Substitutions in a nanobody modelled against a polymerase beta nucleotidyltransferase domain

The starting design was a 117-residue nanobody (VHH) that rested all three CDRs against a polymerase beta nucleotidyltransferase domain-containing protein, of which the sequence shown may be a single domain. All structures and binding changes described here came from computational prediction, and none was measured. Residues are numbered sequentially along each chain, without an antibody numbering scheme.

Target: MCYTINEIKEKTVPIAREYGVKRMSLFGSYARGNANKESDVDIYIEKGKLKSLIRYYCFVSELEKALDCHVDVVTTGIEDKEFLDTIQSEGVLLYEEQGYGFRE

Starting nanobody: QVQLQESGGGLVQPGGSLRLSCAASGFILDIQSMRWYRQAPGEEREFVAFIRILSGRTNYADSVKGRFTISRDNGKNTLYLQMNSLKPEDTAVYFCVALGIFSPDSWGQGTQVTVSS

Computed backbone of the complex, before any changes:
């Protein structure tokens, strides 16, 4: 499947909200505008209220169901400056919770 | 809690090959990415390669592209680094790292690779 960014947003934002994700960004080929039918949807998240592995993998599964394709989810805790620079340079914000999140 | 056990380091001649292994055990479902780093004496730790667990996508430092290959054995929870066309500048302690979803990153003890005539 090849989605527009707005289509990805429409399908995934309700899921991010339900799971209490603090922030969700698109990266990779969809963010760069060169995705094809075999491309994963690449998602970076700040976990927020997402606090257990069961919910984390349920979250990933719900994204894959909504998009009907493989979703590659990457989260905070990565200390890779090069990857964080990639998110800064090409990332497209899909969702951010309103107001301040609680400290973890 | 993930435990990492590295093996496969040693002495090899320039142009030679070596295969590093890293066995992961413990709470492996918490791993989102696995990586190799290396550190030569007096140098800062250097990124070598990573593999993302969900996608299997890999990436390499420019200095090792085309010579090194990162891979996983799905049945054994083992990370590999195949190192070909080794050069003296590849001499370092190589570390296996598991990046956690909820846990702090886990580091192996390191394995020495020495490329010398």
């Amino acid at each position: 499947m090849c989605y527009t960014i707005n289509e990805i947003k429409e399908k995934t934002v309700p899921i991010a909200r339900e799971y209490g994700v603090k922030r969700m960004s698109l990266f990779g080929s969809y963010a760069r505008g060169n995705a094809n039918k075999e491309s994963d949807v690449d998602i970076y998240i700040e976990k927020g209220k997402l606090k257990s592995l069961i919910r984390y993998y349920c979250f990933v599964s719900e994204l894959e169901k909504a998009l009907d394709c493989h979703v590659d989810v990457v989260t905070t805790g990565i200390e890779d400056k090069e990857f964080l620079d990639t998110i800064q340079s090409e990332g497209v914000l899909l969702y951010e919770e309103q107001g301040y999140g609680f400290r973890e | 809690q993930v435990q990492l056990q590295e093996s496969g380091g040693g002495l090899v001649q320039p142009g030679g090959s070596l295969r590093l292994s890293c066995a992961a055990s413990g709470f492996i479902l918490d791993i989102q990415s696995m990586r190799w780093y290396r550190q030569a004496p007096g140098e800062e730790r250097e990124f070598v390669a990573f593999i993302r667990i969900l996608s299997g996508r890999t990436n390499y430092a420019d200095s090792v592209k085309g010579r090194f290959t990162i891979s996983r054995d799905n049945g054994k929870n083992t990370l590999y680094l195949q190192m070909n066309s080794l050069k003296p500048e590849d001499t370092a302690v190589y570390f296996c790292v598991a990046l956690g979803i909820f846990s702090p990153d886990s580091w192996g003890q390191g394995t020495q690779v020495t490329v010398s005539s």

In CDR3, I101 lay against the target's helical residues L53, Y56 and Y57, with a backbone hydrogen bond to K47, while F102 nestled among target K47, L50, K51, S52, L53 and Y56. Nanobody L99 rested on target I78. CDR2 faced an acidic surface, where R52 formed a salt bridge with target D72, S55 hydrogen-bonded to the same aspartate, and R57 paired with D40, D42 and D72. In CDR1, F27 contacted target L53, the L29 backbone bonded to Y57, Q32 bonded to the T75 backbone, and R35 paired with D80. Each mutant was made from and compared with the best design up to that point, called the parent. Substitutions always refer to the nanobody.

Mutant 1, D30N/L54R, increased predicted affinity. In CDR2, L54 had leaned on target V73 and made a backbone hydrogen bond to H70. The arginine instead formed a salt bridge with target E64 and a hydrogen bond to the V71 backbone, interactions suited to its long, positively charged side chain. CDR1 residue 30 only grazed target L53 in either form, and nanobody F27 lost its contact with that leucine. The new polar contacts make R54 the likelier source of the gain, although removing the negative charge at position 30 may also have helped. This mutant became the parent.

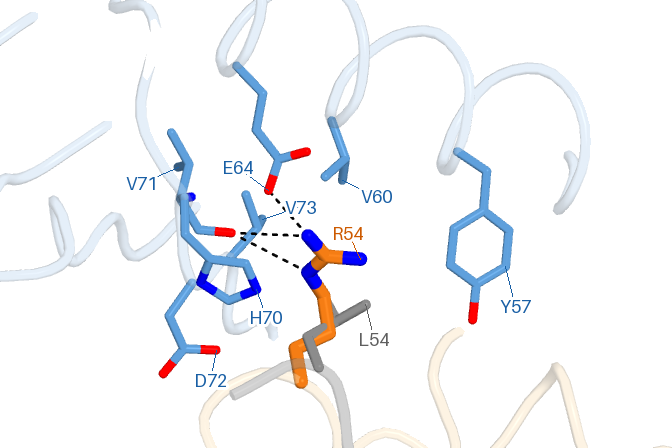
L54R with target Y57, V60, E64, H70, V71, D72 and V73, showing the old side chain in gray, the new one in orange and target residues in blue. Dashes in these pictures mark polar contacts in a single prediction; the text goes by what most predictions agree on, which may be fewer bonds.

Mutant 2, F50N/R52S/I101Y, was predicted to weaken binding greatly, and the complex could not be modelled with confidence. Nanobody F50 had made no stable contact, but R52 had paired with target D72 and lain against the target's F27, roles that a short, neutral serine is unlikely to fill. Tyrosine also put a bulky ring where I101 had fitted against the target helix. Either change could have contributed.

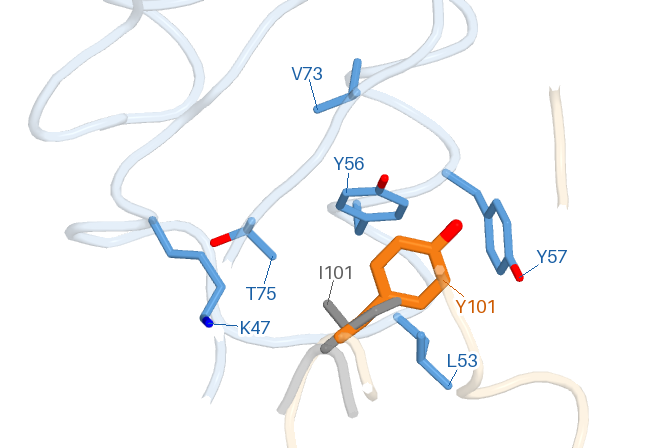
I101Y with target K47, L53, Y56, Y57, V73 and T75.

For mutant 3, L29S/Q32T/R57N, predicted affinity was much lower, again without a reliable binding orientation. Asparagine removed the charge with which R57 had engaged target D40, D42 and D72, and threonine may have been too short to reach the T75 backbone as Q32 had. The bond from residue 29 to target Y57 used the nanobody backbone and could in principle have survived. The individual effects could not be separated.

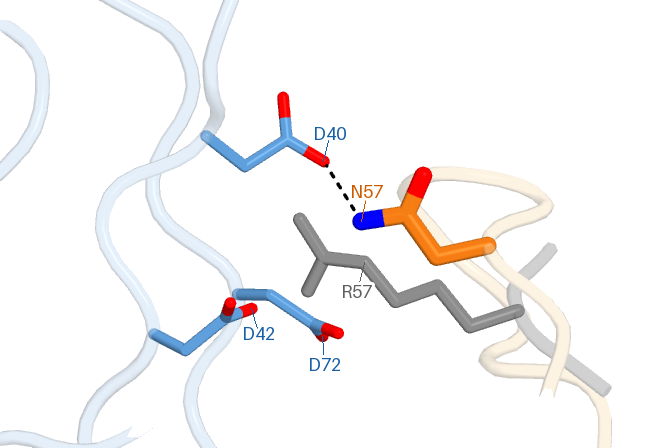
R57N with target D40, D42 and D72.

Mutant 4, L29F/S33A, was predicted to be neutral, and the parent was retained. F29 kept the hydrogen bond to target Y57, as expected for a main-chain interaction, and neither serine nor alanine at position 33 engaged the target consistently. Nanobody F27 regained target L53, R35 settled against D80 and R52 added a salt bridge to D42, but these contacts brought no net benefit.

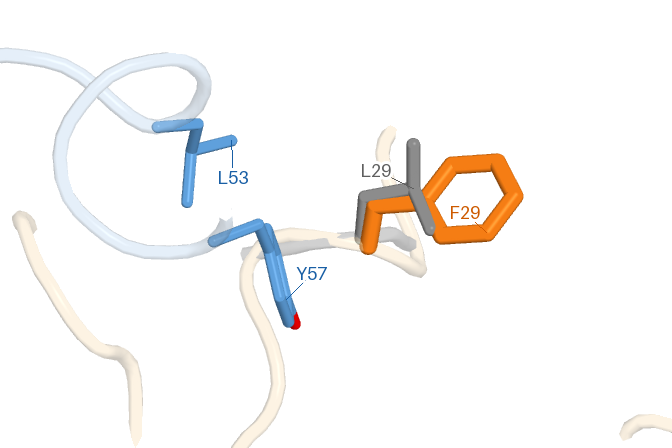
L29F with target L53 and Y57.

Mutant 5, S55P/I101R/F102Y, gave a large predicted loss and no dependable model of the complex. Proline lacked the hydroxyl that S55 could offer target D72. In CDR3, arginine brought a charge to the largely nonpolar site of I101, near target K47, and tyrosine added a hydroxyl to the closely surrounded F102 ring. Any of these could have disturbed the interface.

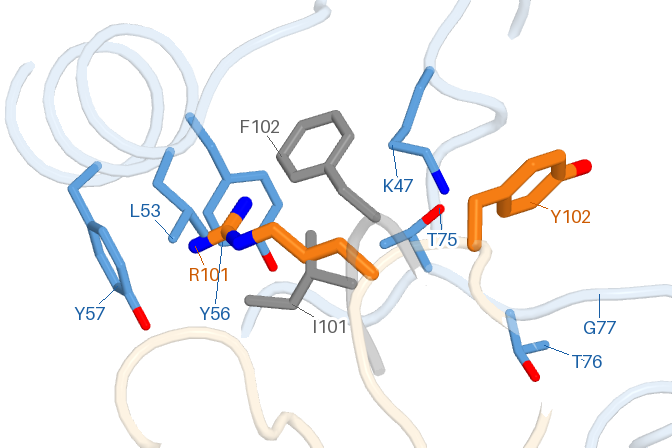
F102Y and I101R, superimposed on the parent's pose, with target K47, L53, Y56, Y57, T75, T76 and G77.

Mutant 6, S55T/R57L/I101Y, sharply decreased predicted affinity and left the docking uncertain. Threonine preserved a hydroxyl at the position that had bonded to target D72, but leucine could not replace the salt bridges of R57 to the target's aspartates. The mutant also shared I101Y with mutant 2, raising the possibility that the ring fitted poorly against target L53, Y56 and Y57.

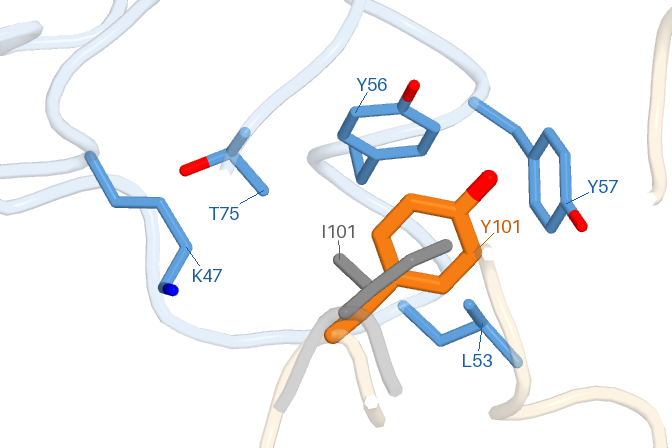
I101Y with target K47, L53, Y56, Y57 and T75.

Mutant 7, R52K/I101Y, was likewise predicted to be strongly deleterious, with no well-defined binding mode. Lysine retained the charge that had paired with target D72, though not arginine's flat guanidinium group or its hydrogen-bonding geometry. A loss with so conservative a partner substitution added to the suspicion against I101Y, but a specific need for R52 remained possible.

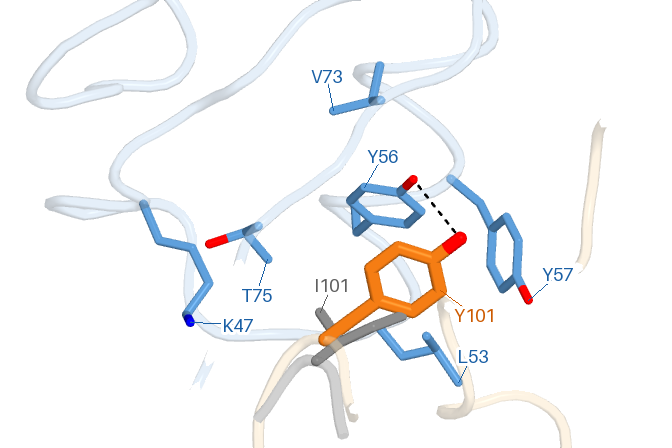
I101Y with target K47, L53, Y56, Y57, V73 and T75.

With mutant 8, L29M/F102W, predicted affinity fell steeply. M29 kept the backbone bond to target Y57 and added side-chain contact with it, and nanobody F27 returned to target L53. W102 remained against target K47 and L50 through L53 but lost the contact that phenylalanine had made with Y56. Since position 29 had accepted another hydrophobic residue in mutant 4, a poor fit of the larger indole ring is the more plausible explanation.

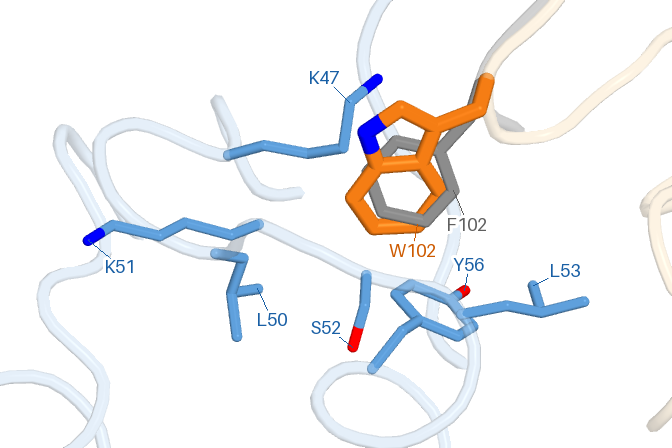
F102W with target K47, L50, K51, S52, L53 and Y56.

Mutant 9, L29Y/R54L/F102M, also produced a large predicted loss. Restoring leucine at position 54 removed the salt bridge to target E64 and the bond to the V71 backbone, leaving only slight contact with D72 and V73. Y29 preserved the backbone bond to target Y57, and M102 reached the same target residues as F102. The loss of R54 probably contributed, and a flexible methionine may have filled the CDR3 site less well than a rigid ring, although the contacts did not show this.

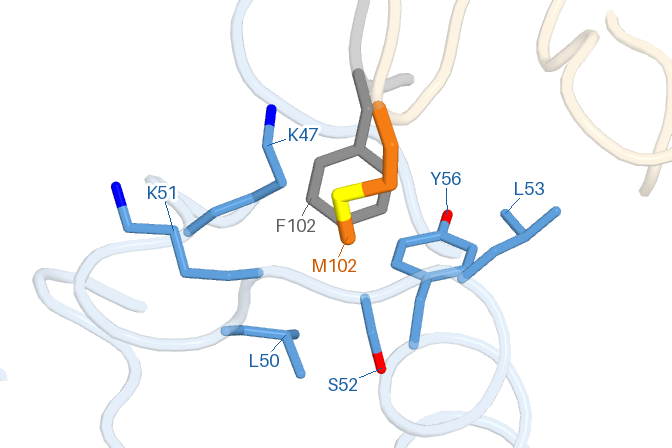
F102M with target K47, L50, K51, S52, L53 and Y56.

Mutant 10, R35W/R52K/F102H, was predicted to bind far more weakly and could not be placed reliably on the target. Tryptophan removed the charge with which R35 had paired with target D80, lysine altered the group facing D72, and histidine put a smaller, more polar ring in the F102 site. Three separate parts of the interface changed together, so no single cause could be assigned.

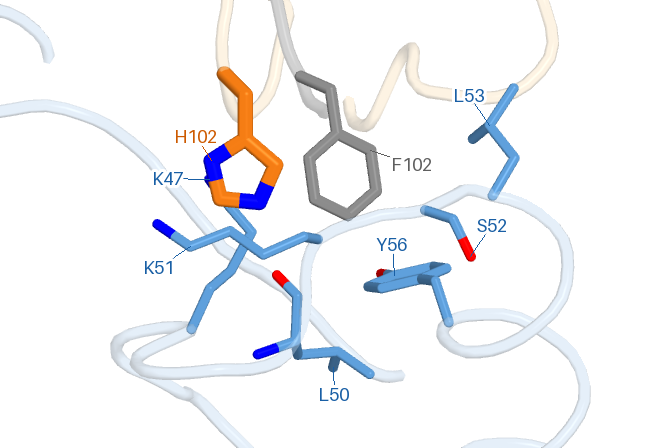
F102H, superimposed on the parent's pose, with target K47, L50, K51, S52, L53 and Y56.

Predicted affinity was lower for mutant 11, R54L/R57S. L54 lay against target V60 and made a backbone hydrogen bond to H70, but the interactions with E64 and V71 were gone. S57 made no lasting contact where arginine had bridged to target D40, D42 and D72. The decrease was consistent with a preference for positive charge opposite this acidic surface. It was milder than in mutant 9, which suggests that R54L alone did not account for that earlier result.

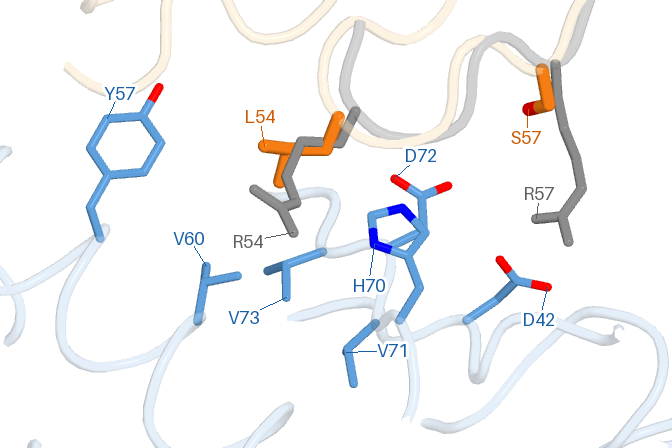
R54L and R57S with target D42, Y57, V60, H70, V71, D72 and V73.

Mutant 12, I28T/L99E/D105P, was predicted to strengthen binding. Residue 28 in CDR1 and residue 105 in CDR3 had no stable target contact before or after substitution. L99 had only brushed target D80 in the parent, and E99 was similarly peripheral, near G77, I78 and E79. Elsewhere, nanobody N30 settled against target L53, and Q32 and S33 against I78, while R57 lost its salt bridge to D42. The direct contacts of the new residues did not explain the gain, which may have arisen from altered loop conformations, with proline perhaps stiffening CDR3. This mutant became the parent, carrying D30N/L54R forward as well.

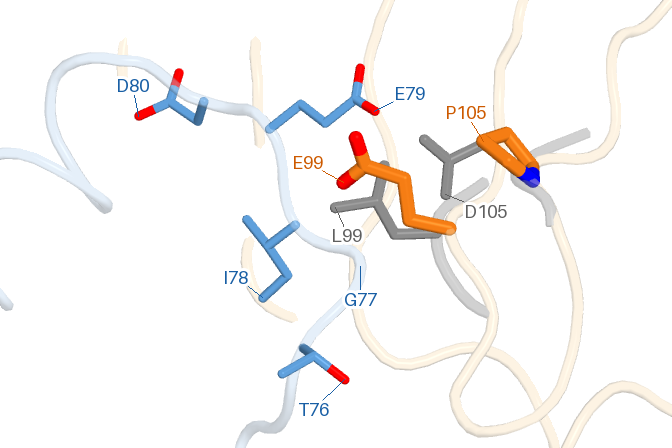
L99E and D105P with target T76, G77, I78, E79 and D80.

Mutant 13 repeated L29F/S33A on the new parent and left predicted affinity essentially unchanged. The backbone bond from residue 29 to target Y57 persisted. Alanine loosened the contact that S33 now made with target I78, apparently at little cost. The substitutions were not kept.

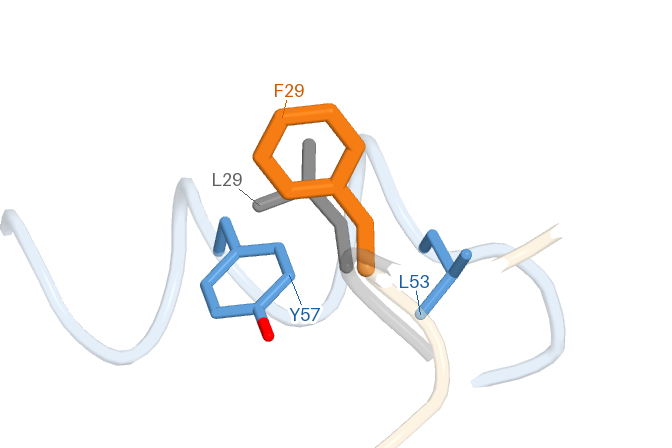
L29F with target L53 and Y57.

Mutant 14, R35L/I101Y/F102K, caused a severe drop in predicted affinity, and no credible pose emerged. R35 made only marginal contact with target E79 and D80 in this parent, so the CDR3 substitutions were the likelier causes. Tyrosine again replaced I101 against the helix, and lysine exchanged the F102 ring for a positive charge beside target K47 and K51.

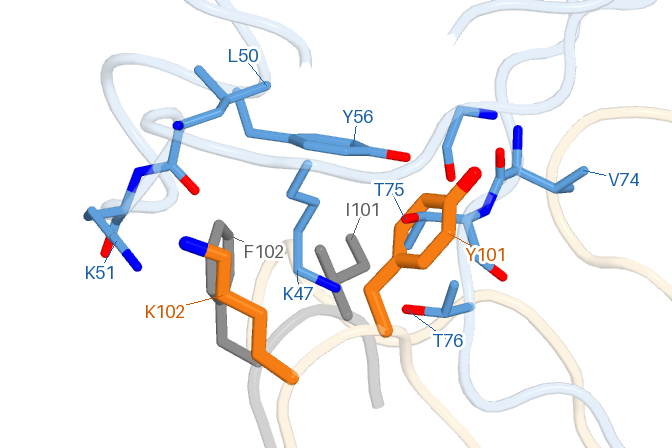
I101Y and F102K, superimposed on the parent's pose, with target I45, K47, L50, K51, Y56, V74, T75 and T76.

Mutant 15, S33A/R57K, showed no appreciable change in predicted affinity and did not replace the parent. A33 again had only slight contact with target I78. R57 no longer engaged the target consistently in this parent, whereas K57 formed a salt bridge with D42. That this brought no net gain suggests that the pairing was worth little here, or was offset by the looser contact at position 33.

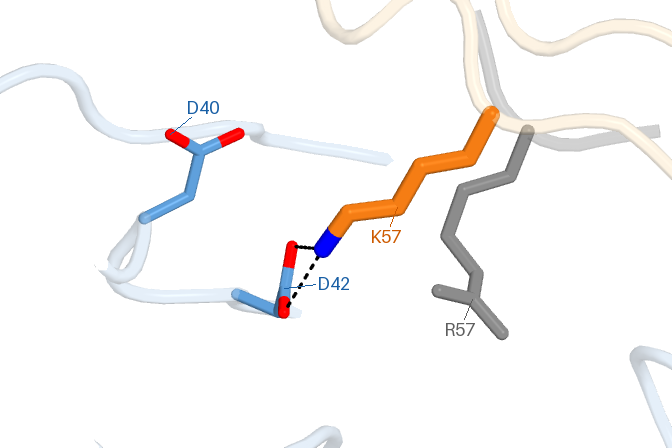
R57K with target D40 and D42.

Mutant 16, T58I/G100K, was predicted to be deleterious. CDR2 residue 58 stayed clear of the target in both forms. G100 had been in slight contact with target T76, and lysine merely skimmed T76 and G77. Meanwhile nanobody Q32 lost its packing against target T75, and S33 and F50 lost theirs against I78. Glycine may have allowed a CDR3 conformation that brought these residues close to the target, although T58I could not be excluded as a cause.

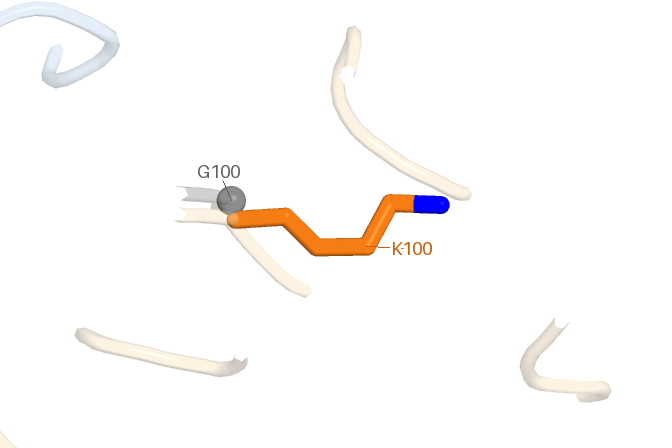
G100K, with no target residue close enough to be drawn.

The best design overall was mutant 12, which differed from the start by I28T/D30N/L54R/L99E/D105P. Its predicted affinity was much higher than that of the starting nanobody, and its interface was modelled with moderate confidence.

Final nanobody: QVQLQESGGGLVQPGGSLRLSCAASGFTLNIQSMRWYRQAPGEEREFVAFIRIRSGRTNYADSVKGRFTISRDNGKNTLYLQMNSLKPEDTAVYFCVAEGIFSPPSWGQGTQVTVSS

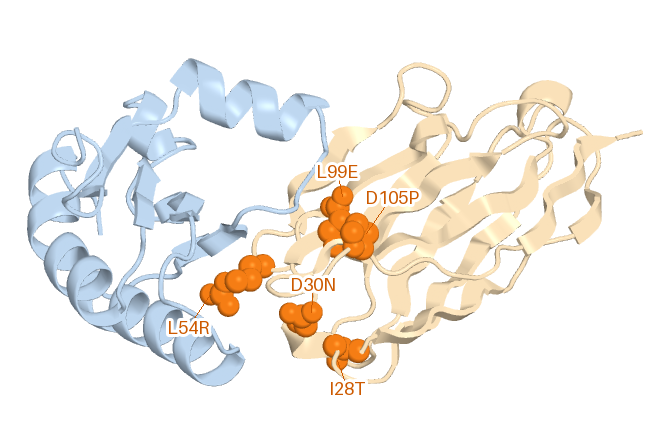
The final complex, with the target in pale blue, the nanobody in pale orange and side chains that differ from the start as orange spheres.

Taken together, the predictions favored a hydrophobic CDR3 anchor beside a basic, hydrogen-bonding CDR2. The anchor consisted of an aliphatic I101 against target L53, Y56 and Y57 and a phenyl ring at 102 between the K47–S52 loop and the helix, with glycine retained at 100. In the final model, nanobody R54 bonded to target E64, H70 and the V71 backbone, R52 paired with D42 and D72 while lying against the target's F27 and F83, and the small hydroxyl side chain of S55 bonded to D72. Nanobody Q32, S33 and F50 covered target I78, with Q32 also bonding to the backbone of T75 and T76, and N59 bonded to D80 and E82. Position 29 accepted leucine or phenylalanine, and position 57 arginine or lysine. The predictions argued against removing positive charge from CDR2 and against larger, more polar or charged residues at 101 and 102. Every mutant altered at 52, 101 or 102 showed a large predicted loss, although none of those substitutions was examined alone.